# Substitutions in a minibinder against a Cytophagales molybdopterin-binding protein

The target is a molybdopterin-binding protein from Cytophagales.

Target sequence: MKQKLFSIILMSLSLMTYAQQTQTKNFSVSGKVKTEMQIDQTSLLNHPAIAIGDVVITNHLGEKKSTAKNVKGVLIREVLTTVTPDCENPREYSEYYLVFKAIDGYTVVFSWNELFNSTVGDQAYFVVEKDGKSIQDLNESISILVPTDERTGRRYLKNLTTITVGRAQ

Starting binder sequence: GEEEEARLLQILRDNYPDAIEVIEEALEKYGPDDDEAMEEFLWDELLDNYQVSSKLVRAVIEEAKRER

This is the structural model for those sequences.
Amino acid sequence: MKQKLFSIILMSLSLMTYAQQTQTKNFSVSGKVKTEMQIDQTSLLNHPAIAIGDVVITNHLGEKKSTAKNVKGVLIREVLTTVTPDCENPREYSEYYLVFKAIDGYTVVFSWNELFNSTVGDQAYFVVEKDGKSIQDLNESISILVPTDERTGRRYLKNLTTITVGRAQ
Amino acid sequence: GEEEEARLLQILRDNYPDAIEVIEEALEKYGPDDDEAMEEFLWDELLDNYQVSSKLVRAVIEEAKRER
Repeated sequence: MKQKLFSIILMSLSLMTYAQQTQTKNFSVSGKVKTEMQIDQTSLLNHPAIAIGDVVITNHLGEKKSTAKNVKGVLIREVLTTVTPDCENPREYSEYYLVFKAIDGYTVVFSWNELFNSTVGDQAYFVVEKDGKSIQDLNESISILVPTDERTGRRYLKNLTTITVGRAQ
Repeated sequence: GEEEEARLLQILRDNYPDAIEVIEEALEKYGPDDDEAMEEFLWDELLDNYQVSSKLVRAVIEEAKRER
């Protein structure tokens, strides 16, 4: 029987890594903030879940690739309400941005204003339910969706590990 | 480097199990003379459909080429 070498190499490596589930159950918030923190799946569930319905996932050309069914989410801005930029004056917050990064390096960026001072933030979610499964049962663990994007797949980051807050100046 | 590629491939196996089946499909569909078509398929499926990072897609492609 012919087994591809790629698959054999992948299988043998997995036998050496029993101890660690690498799928994320939490993420850090760090960088240009007054207090760094960890946020886990269970704390997401302490926020009101909002029924979003079906979300069509489109590629960089706007072409439909899939549909996320019966999505429920919690607002990213509500989860991050305790995150404070490291400046003394809130008038300076418009200079800040947030870099969301997946375990494999997939990266999505929001400005502070986009999340906290615009209608984008009214519909930017951490996913807590999708395709009849709660977040604890989703292979992608902690993910985000912005259903109002024209290219919804672009910010559909999965397996979130870090949010790094930066400042443009 | 080879160490970073191995780390990324381990991340793929541990966190993106559905993508492994897509990669295996690509290796069955595309022979050694079809590298360009295989790369296009993997970019479209892994990046756009599974939101796998571009760095990881490149690691997959390079490893697939070595295995064929």

All structures and binding effects described here are inferred by computation rather than observed in experiments.

## D14E+N15Y+L47S

In the starting binder, Asp14 hydrogen-bonds to target Thr22, Asn15 rests against target Ile103, and Leu47 grazes target Tyr106 and Arg154. In mutant D14E+N15Y+L47S, predicted binding is enhanced, and this design becomes the baseline.

The binder repositions. Its Tyr15 lies across target Thr22, Gln23, Thr24, Ile103 and Asn159, with a backbone bond to Gln21. Binder Ser47 hydrogen-bonds to target Arg154, and binder Glu14 pairs backbones with target Thr22. The ring's broad coverage and the serine's polarity probably help, though their contributions cannot be separated.

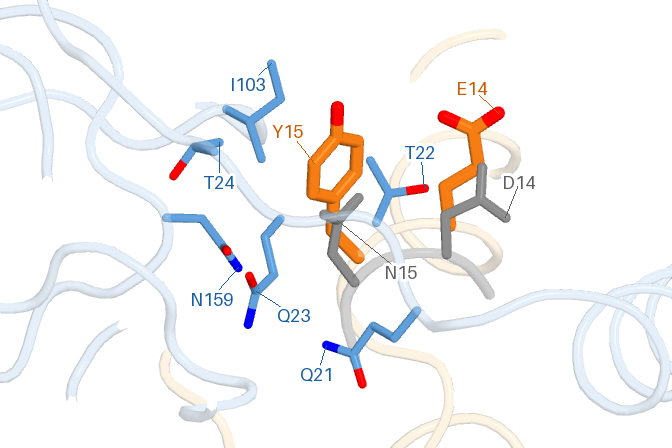
N15Y and D14E with target Gln21 through Thr24, Ile103 and Asn159, showing old side chains in gray, new ones in orange and target residues in blue. In every panel, a dashed line is a polar contact in that particular model; the text follows the consensus of the predictions, so the two can differ.

## E24Y+D48H+L56N

Binder Asp48 sits against target Asn59, hydrogen-bonds to His60 and forms a salt bridge with Arg154. Binder Leu56 leans on target Asp104, while the binder's Glu24 has no lasting partner. Basically, E24Y+D48H+L56N pushes predicted binding downward.

The new His48 hydrogen-bonds to target His60 and Arg154, Asn56 bonds to target Asp104, and Tyr24 skims target Leu10. Neutral hydrogen bonds may be poor compensation for a carboxylate facing an arginine.

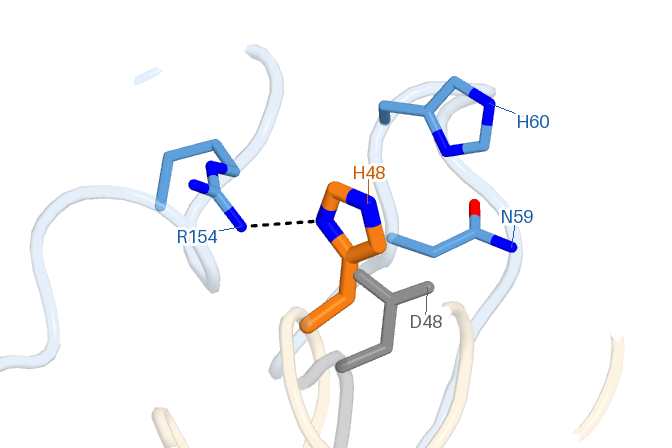
D48H with target Asn59, His60 and Arg154.

## Y15W+Y16K+D18Q

Binder Tyr15 covers the target patch around Thr24 and Ile103, and its neighbor Tyr16 hydrogen-bonds to target Asp104 and Asn159. Binder Asp18 only brushes target Asn139. The computed effect of Y15W+Y16K+D18Q on binding, judged against the baseline, is a large reduction.

In a shifted pose, binder Trp15 meets target Gln20, Thr24 and Ile103, binder Lys16 forms a salt bridge with target Asp104, and the new Gln18 is free. Neither replacement for the tyrosines reaches target Asn159, suggesting that fit matters more here than added bulk or charge.

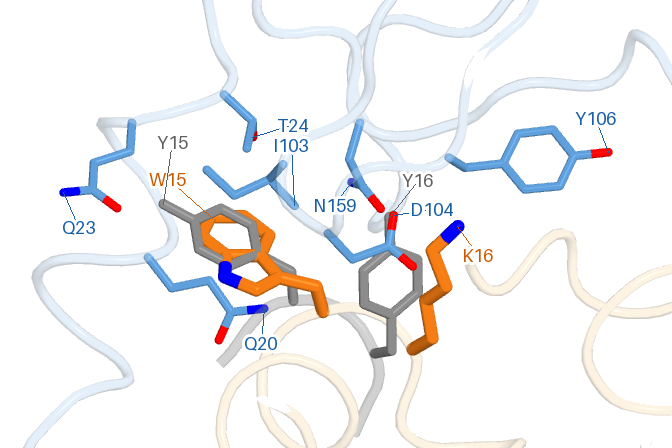
Y15W and Y16K with target residues including Gln20, Thr24, Ile103, Asp104 and Asn159.

## Y15F+L27F+D48F+Q51M

Besides Tyr15 and Asp48, this design replaces binder Leu27, at the fringe of target Lys2 and Phe6, and binder Gln51, which lies against target Tyr106 and Tyr156 and hydrogen-bonds to Lys158 and the Gly153 backbone. The mutant's modelled binding is diminished.

Binder Phe15 retains the tyrosine's packing, and Phe27 meets target Leu5. Binder Phe48 and Met51 keep some contact without the polar bonds, and Ser47 releases target Arg154. Losing that network is a likelier cause than losing the tyrosine hydroxyl.

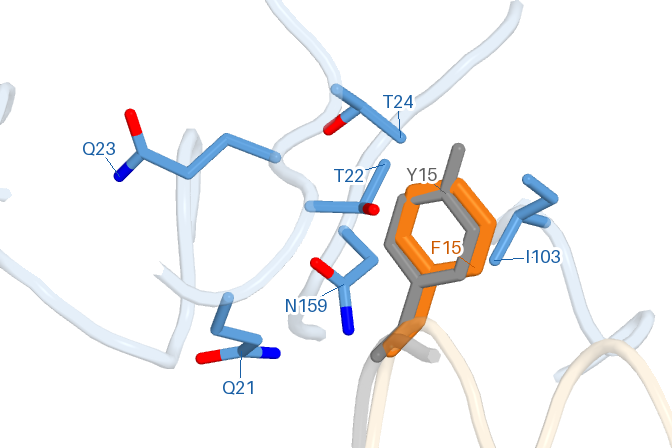
Y15F with target Gln21 through Thr24, Ile103 and Asn159.

## L8A+D18N+R66K

These binder positions are peripheral: Leu8 grazes target Asp104, Asp18 grazes target Asn139, and Arg66 has no regular contact. Basically, L8A+D18N+R66K moves expected binding downward.

Of the replacements, only Lys66 reaches the target, faintly, at Gln3. Binder Asp44 gains a salt bridge to target Lys65, but binder Ile11 comes off target Ile103. Leu8 may therefore help position the binder's first helix.

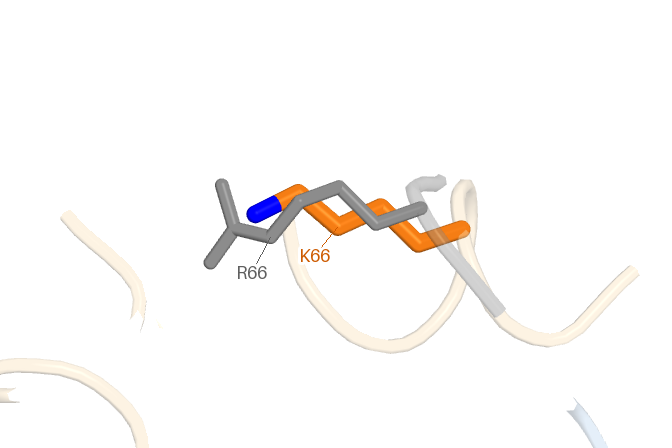
R66K, with no target residue near enough to draw.

## E45H+S47N+S53E+L56Q

Binder Ser53 nestles against target Asp104, Gly105 and Tyr106, hydrogen-bonding to the aspartate, which binder Leu56 also touches. Binder Ser47 holds target Arg154, and Glu45 skims target Lys65. The predicted effect of E45H+S47N+S53E+L56Q on binding is a large reduction from the baseline.

The binder can no longer be placed reliably, so its new contacts are unknown. A glutamate at binder position 53 could crowd the target loop and repel its Asp104, although the other substitutions may contribute.

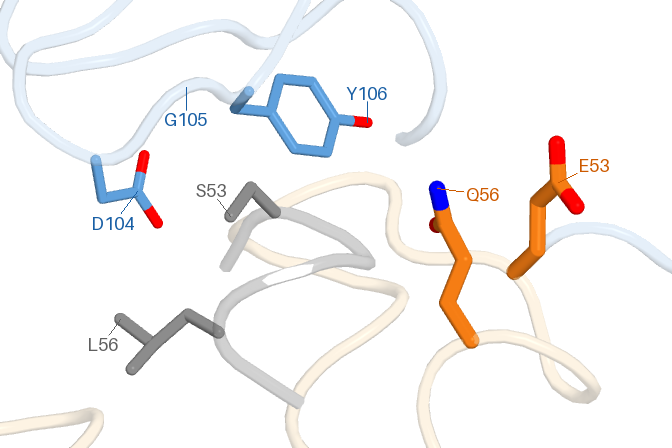
S53E and L56Q, overlaid on the baseline pose, with target Asp104, Gly105 and Tyr106.

## E14D+Y15N+I20E+K65Y

Binder Glu14, backbone-bonded to target Thr22, and Tyr15, spread over the adjoining patch, revert to their starting identities. Binder Ile20 and Lys65, also replaced, lack stable target contacts. In this mutant, computed binding is greatly diminished.

The pose changes. Binder Asp14 bonds to target Thr22, and Asn15 to target Thr22, Gln23 and Asn159, but the ring's packing is gone and binder Tyr16 leaves target Asp104. Polar bonds alone seem insufficient at position 15.

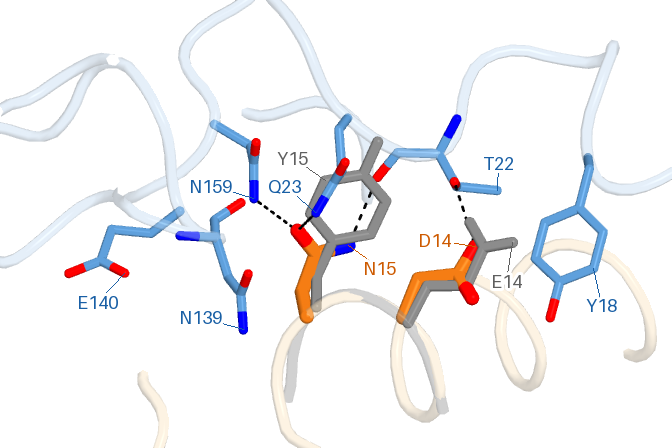
Y15N and E14D, with the baseline overlaid on the new pose, near target residues including Thr22, Gln23 and Asn159.

## I11M+I20V+E24A+L27N

Binder Ile11 rests on target Ile103 and Asp104, whereas the binder's Ile20, Glu24 and Leu27 make little or no contact. Basically, I11M+I20V+E24A+L27N sends predicted binding downward.

Binder Met11 keeps the same partners and the other replacements stay clear, but the pose moves and binder Tyr15 loses its backbone bond to target Gln21. These contacts do not single out a cause.

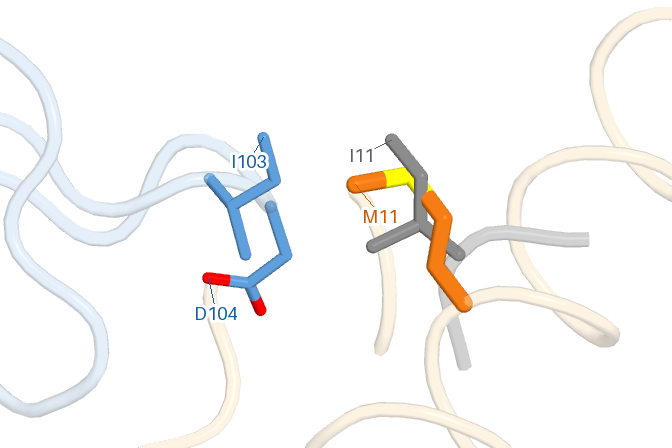
I11M with target Ile103 and Asp104.

## E14M+E24Y+D48L+A64W

Binder Glu14 bonds through its backbone to target Thr22, and Asp48 engages target Asn59, His60 and Arg154. Binder Glu24 and Ala64 are unengaged. Against the baseline, the modelled effect of E14M+E24Y+D48L+A64W on binding is a reduction.

On the binder, Met14 touches target Thr22, Tyr24 engages target Leu10, and Trp64 finds no partner. Binder Leu48 retains only target His60, and Ser47 again loses target Arg154. As with phenylalanine, a nonpolar residue at position 48 appears to undo the neighboring polar contacts too.

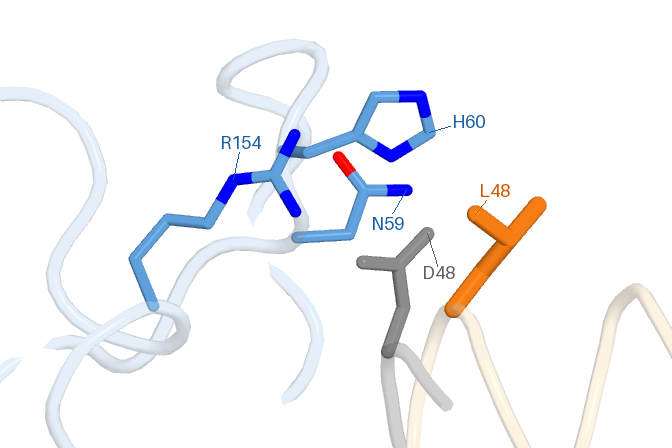
D48L with target Asn59, His60 and Arg154.

## R13M+E24K+E67K+R68F

Binder Glu67 flits along target Lys2 through Leu5, while binder Arg13, Glu24 and Arg68 have no persistent partners. In mutant R13M+E24K+E67K+R68F, predicted binding is diminished.

Binder Met13 reaches target Leu13 and Met16, and binder Lys24 meets the same leucine. Binder Lys67 grazes target Gln3, and Phe68 stays free. The added contact with the target's N-terminal stretch brings no net benefit, and the decline has no evident explanation at the interface.

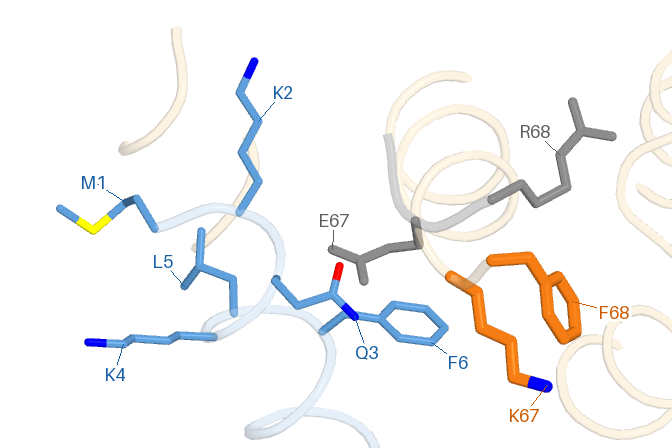
E67K and R68F with target Met1 through Phe6.

## Y16F+E24R+D48Y+Q51I

Apart from the unengaged Glu24, these binder residues all make hydrogen bonds: Tyr16 to target Asp104 and Asn159, Asp48 to target His60, and Gln51 to target Gly153 and Lys158. Basically, Y16F+E24R+D48Y+Q51I drives computed binding sharply downward.

No trustworthy arrangement of the complex emerges. Removing a hydroxyl, a carboxylate and an amide together plausibly strips polar anchors from across the site.

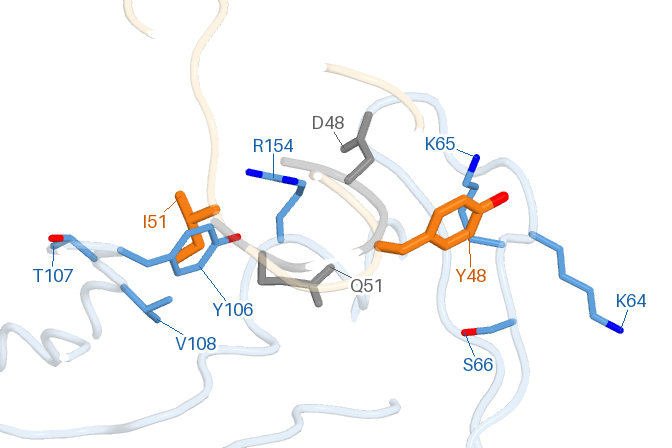
Q51I and D48Y, overlaid on the baseline pose, with target residues including Lys65, Tyr106 and Arg154.

## L8Q+P17G+R68Q

Binder Pro17 lies against target Gln21, Leu8 brushes target Asp104, and Arg68 is free. The expected effect of L8Q+P17G+R68Q on binding, relative to the baseline, is a reduction.

Binder Gln8 still brushes the aspartate and Gln68 makes a backbone bond to target Lys2, but Gly17 loses contact. Binder Ile11 leaves target Ile103, as in the L8A design, again hinting at a supporting role for Leu8. Glycine may also loosen the start of the second helix.

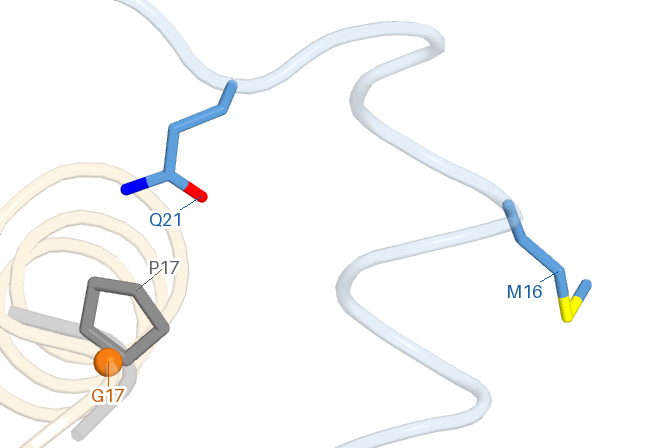
P17G with target Met16 and Gln21.

## L8E+S53D+R68Q

Binder Ser53 hydrogen-bonds to target Asp104, which binder Leu8 just reaches, and the binder's Arg68 has no partner. In mutant L8E+S53D+R68Q, modelled binding is severely diminished.

The binder shifts, leaving its Glu8 and Asp53 without stable contacts and its Gln68 skimming target Met1. Both new carboxylates replace residues near target Asp104, so repulsion is a reasonable inference, consistent with the S53E design.

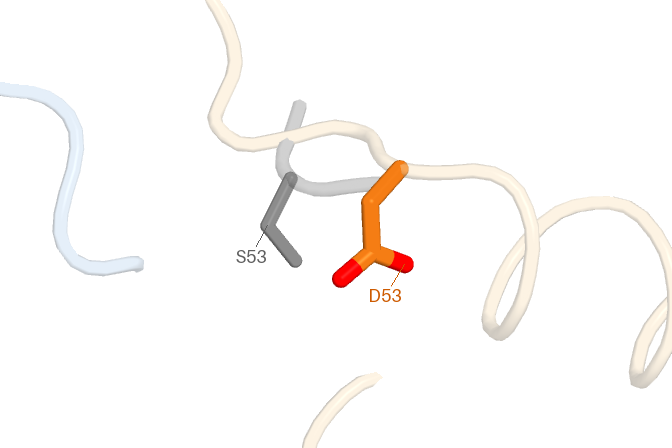
S53D, with the baseline overlaid on the new pose and no target residue near enough to draw.

## E14D+L27E+D33E+K55R

Binder Glu14 pairs backbones with target Thr22, and Leu27 lightly meets target Lys2 and Phe6. Binder Asp33 and Lys55 lie outside the interface. Basically, E14D+L27E+D33E+K55R leaves predicted binding about where it is, and the baseline stands.

Binder Asp14 and Glu27 make only glancing contacts, and Glu33 and Arg55 none that last. Tolerance of aspartate at position 14 suggests that the first design's gain owes more to N15Y, L47S or both.

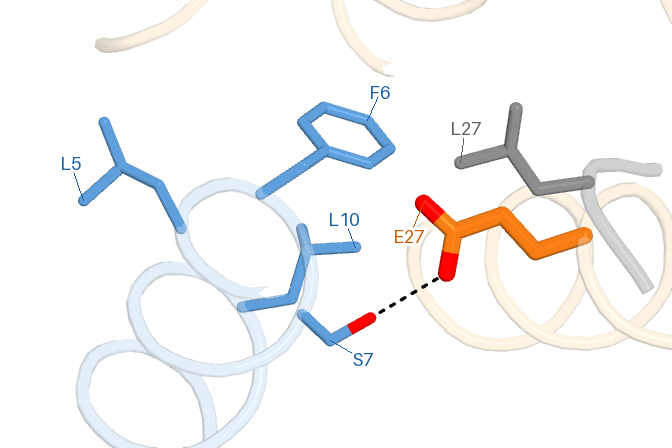
L27E with target Leu5, Phe6, Ser7 and Leu10.

## L27R+Y30F+E40R+Y50H

Binder Leu27 grazes target Lys2 and Phe6, and binder Tyr50 grazes target Lys158. The binder's Tyr30 and Glu40 make no sustained contact. The predicted effect of L27R+Y30F+E40R+Y50H on binding, judged against the baseline, is an improvement, and this design becomes the new baseline.

Binder His50 remains marginal at target Lys158, the other replacements stay off the target, and binder Tyr15 and Pro17 release target Gln21. The contacts do not explain the gain. Reduced negative charge on this acidic binder, or an effect on its fold, is possible.

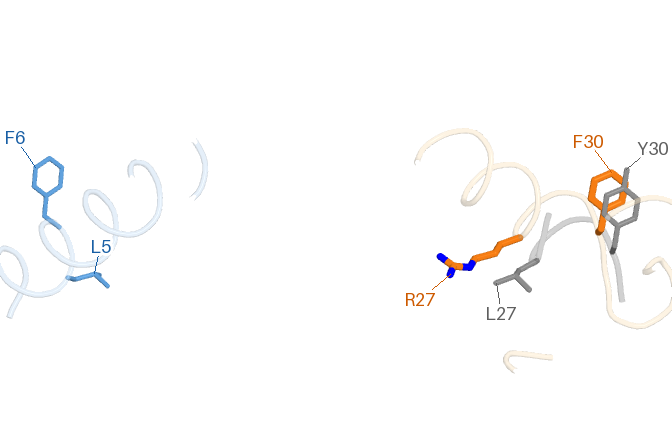
L27R and Y30F with target Leu5 and Phe6.

## Y15A+S47D+D48R

Binder Tyr15 now covers target Gln23, Thr24, Ile103 and Asn159, while binder Ser47 and Asp48 both hold target Arg154. In mutant Y15A+S47D+D48R, computed binding is greatly diminished.

In the altered pose, binder Ala15 keeps only a backbone bond to target Asn159, Asp47 bonds to target His60, and Arg48 rests on target Asn59. Losing both the ring and the hold on target Arg154 probably accounts for the fall.

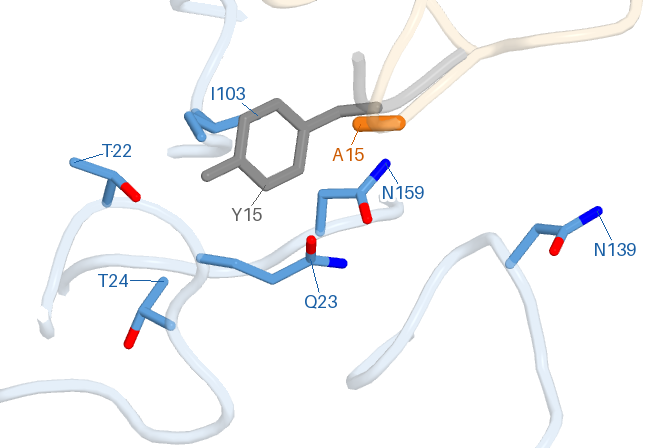
Y15A with target Thr22 through Thr24, Ile103, Asn139 and Asn159.

## Q10R+R58E+E63A

None of binder Gln10, Arg58 and Glu63 touches the target consistently. Basically, Q10R+R58E+E63A pushes expected binding neither up nor down appreciably, and the baseline is retained.

The pose adjusts, bringing binder Ala63 against target Phe6, and binder Arg13 and Ile20 against target Leu13. Again, contacts with the target's hydrophobic N-terminal stretch seem to count for little.

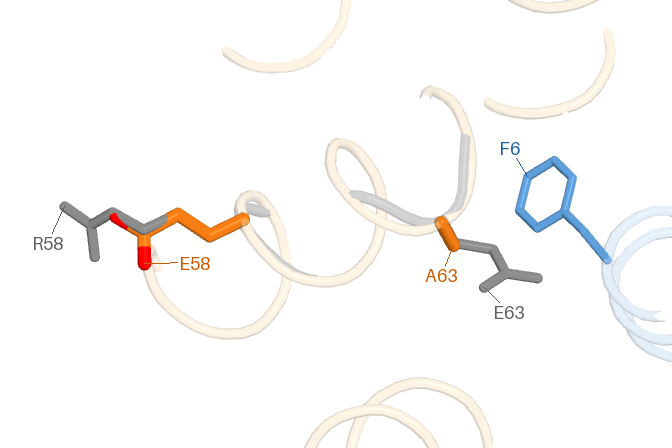
E63A and R58E, with the baseline overlaid on the new pose, and target Phe6.

## L8N+P17K+D44Y+V52K

In this baseline, binder Asp44 forms a salt bridge with target Lys65, and Pro17 rests on target Asn139. Binder Leu8 and Val52 skirt target Asp104, the valine also brushing target Tyr106. The modelled effect of L8N+P17K+D44Y+V52K on binding is a large reduction.

The binder's placement is too uncertain to assign contacts. Tyrosine cannot keep the salt bridge, and polar replacements for leucine and valine may disturb the binder's own packing.

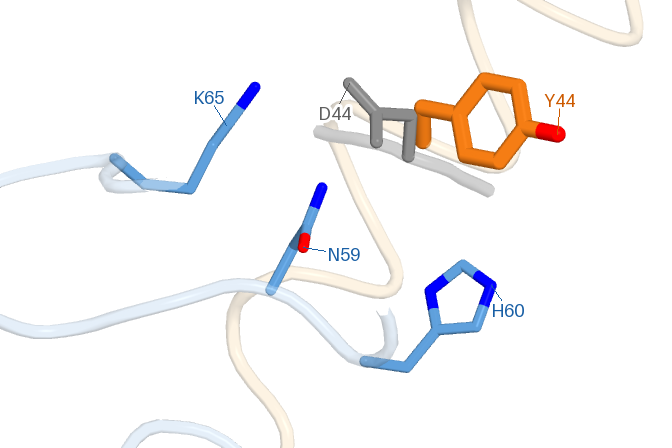
D44Y, overlaid on the baseline pose, with target Asn59, His60 and Lys65.

## The resulting design and what the target wants

The best design carries D14E+N15Y+L47S together with L27R+Y30F+E40R+Y50H. It is predicted to bind far better than the start, with a confidently modelled interface.

Final binder sequence: GEEEEARLLQILREYYPDAIEVIEEAREKFGPDDDEAMERFLWDELSDNHQVSSKLVRAVIEEAKRER

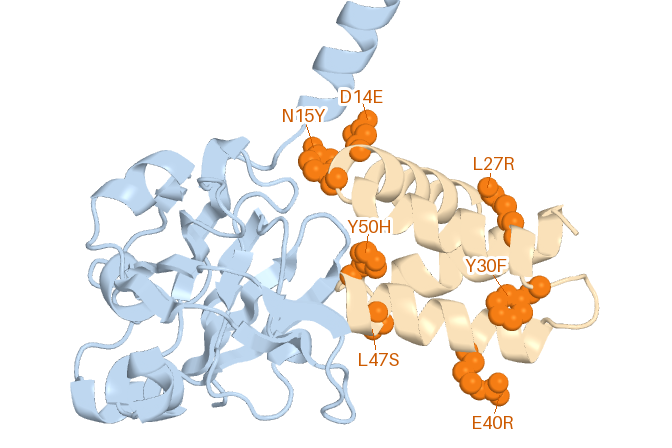
The whole final complex, with the target pale blue, the binder pale orange and side chains that differ from the start as orange spheres.

Because every design combines substitutions, preferences at single positions remain inferences. The predictions favor tyrosine at binder position 15, spanning target Gln23, Thr24, Ile103 and Asn159. Around target Asp104, they favor uncharged binder residues: a hydrogen-bonding Tyr16, a small polar Ser53, and aliphatic Ile11 and Leu56, with Leu8 as likely support.

Toward the target's basic residues, they favor polar and acidic partners. These are binder Ser47 and Asp48 at target Arg154, with the aspartate also bonding to target His60; the amide of binder Gln51 at target Gly153 and Lys158; and binder Asp44 and Glu45 at target Lys65.

The predictions disfavor carboxylates near target Asp104, especially at binder position 53, as well as a small residue at position 15, loss of the acid at 48, and nonpolar replacements at 51. Extra contact with the target's N-terminal stretch brings no evident predicted gain.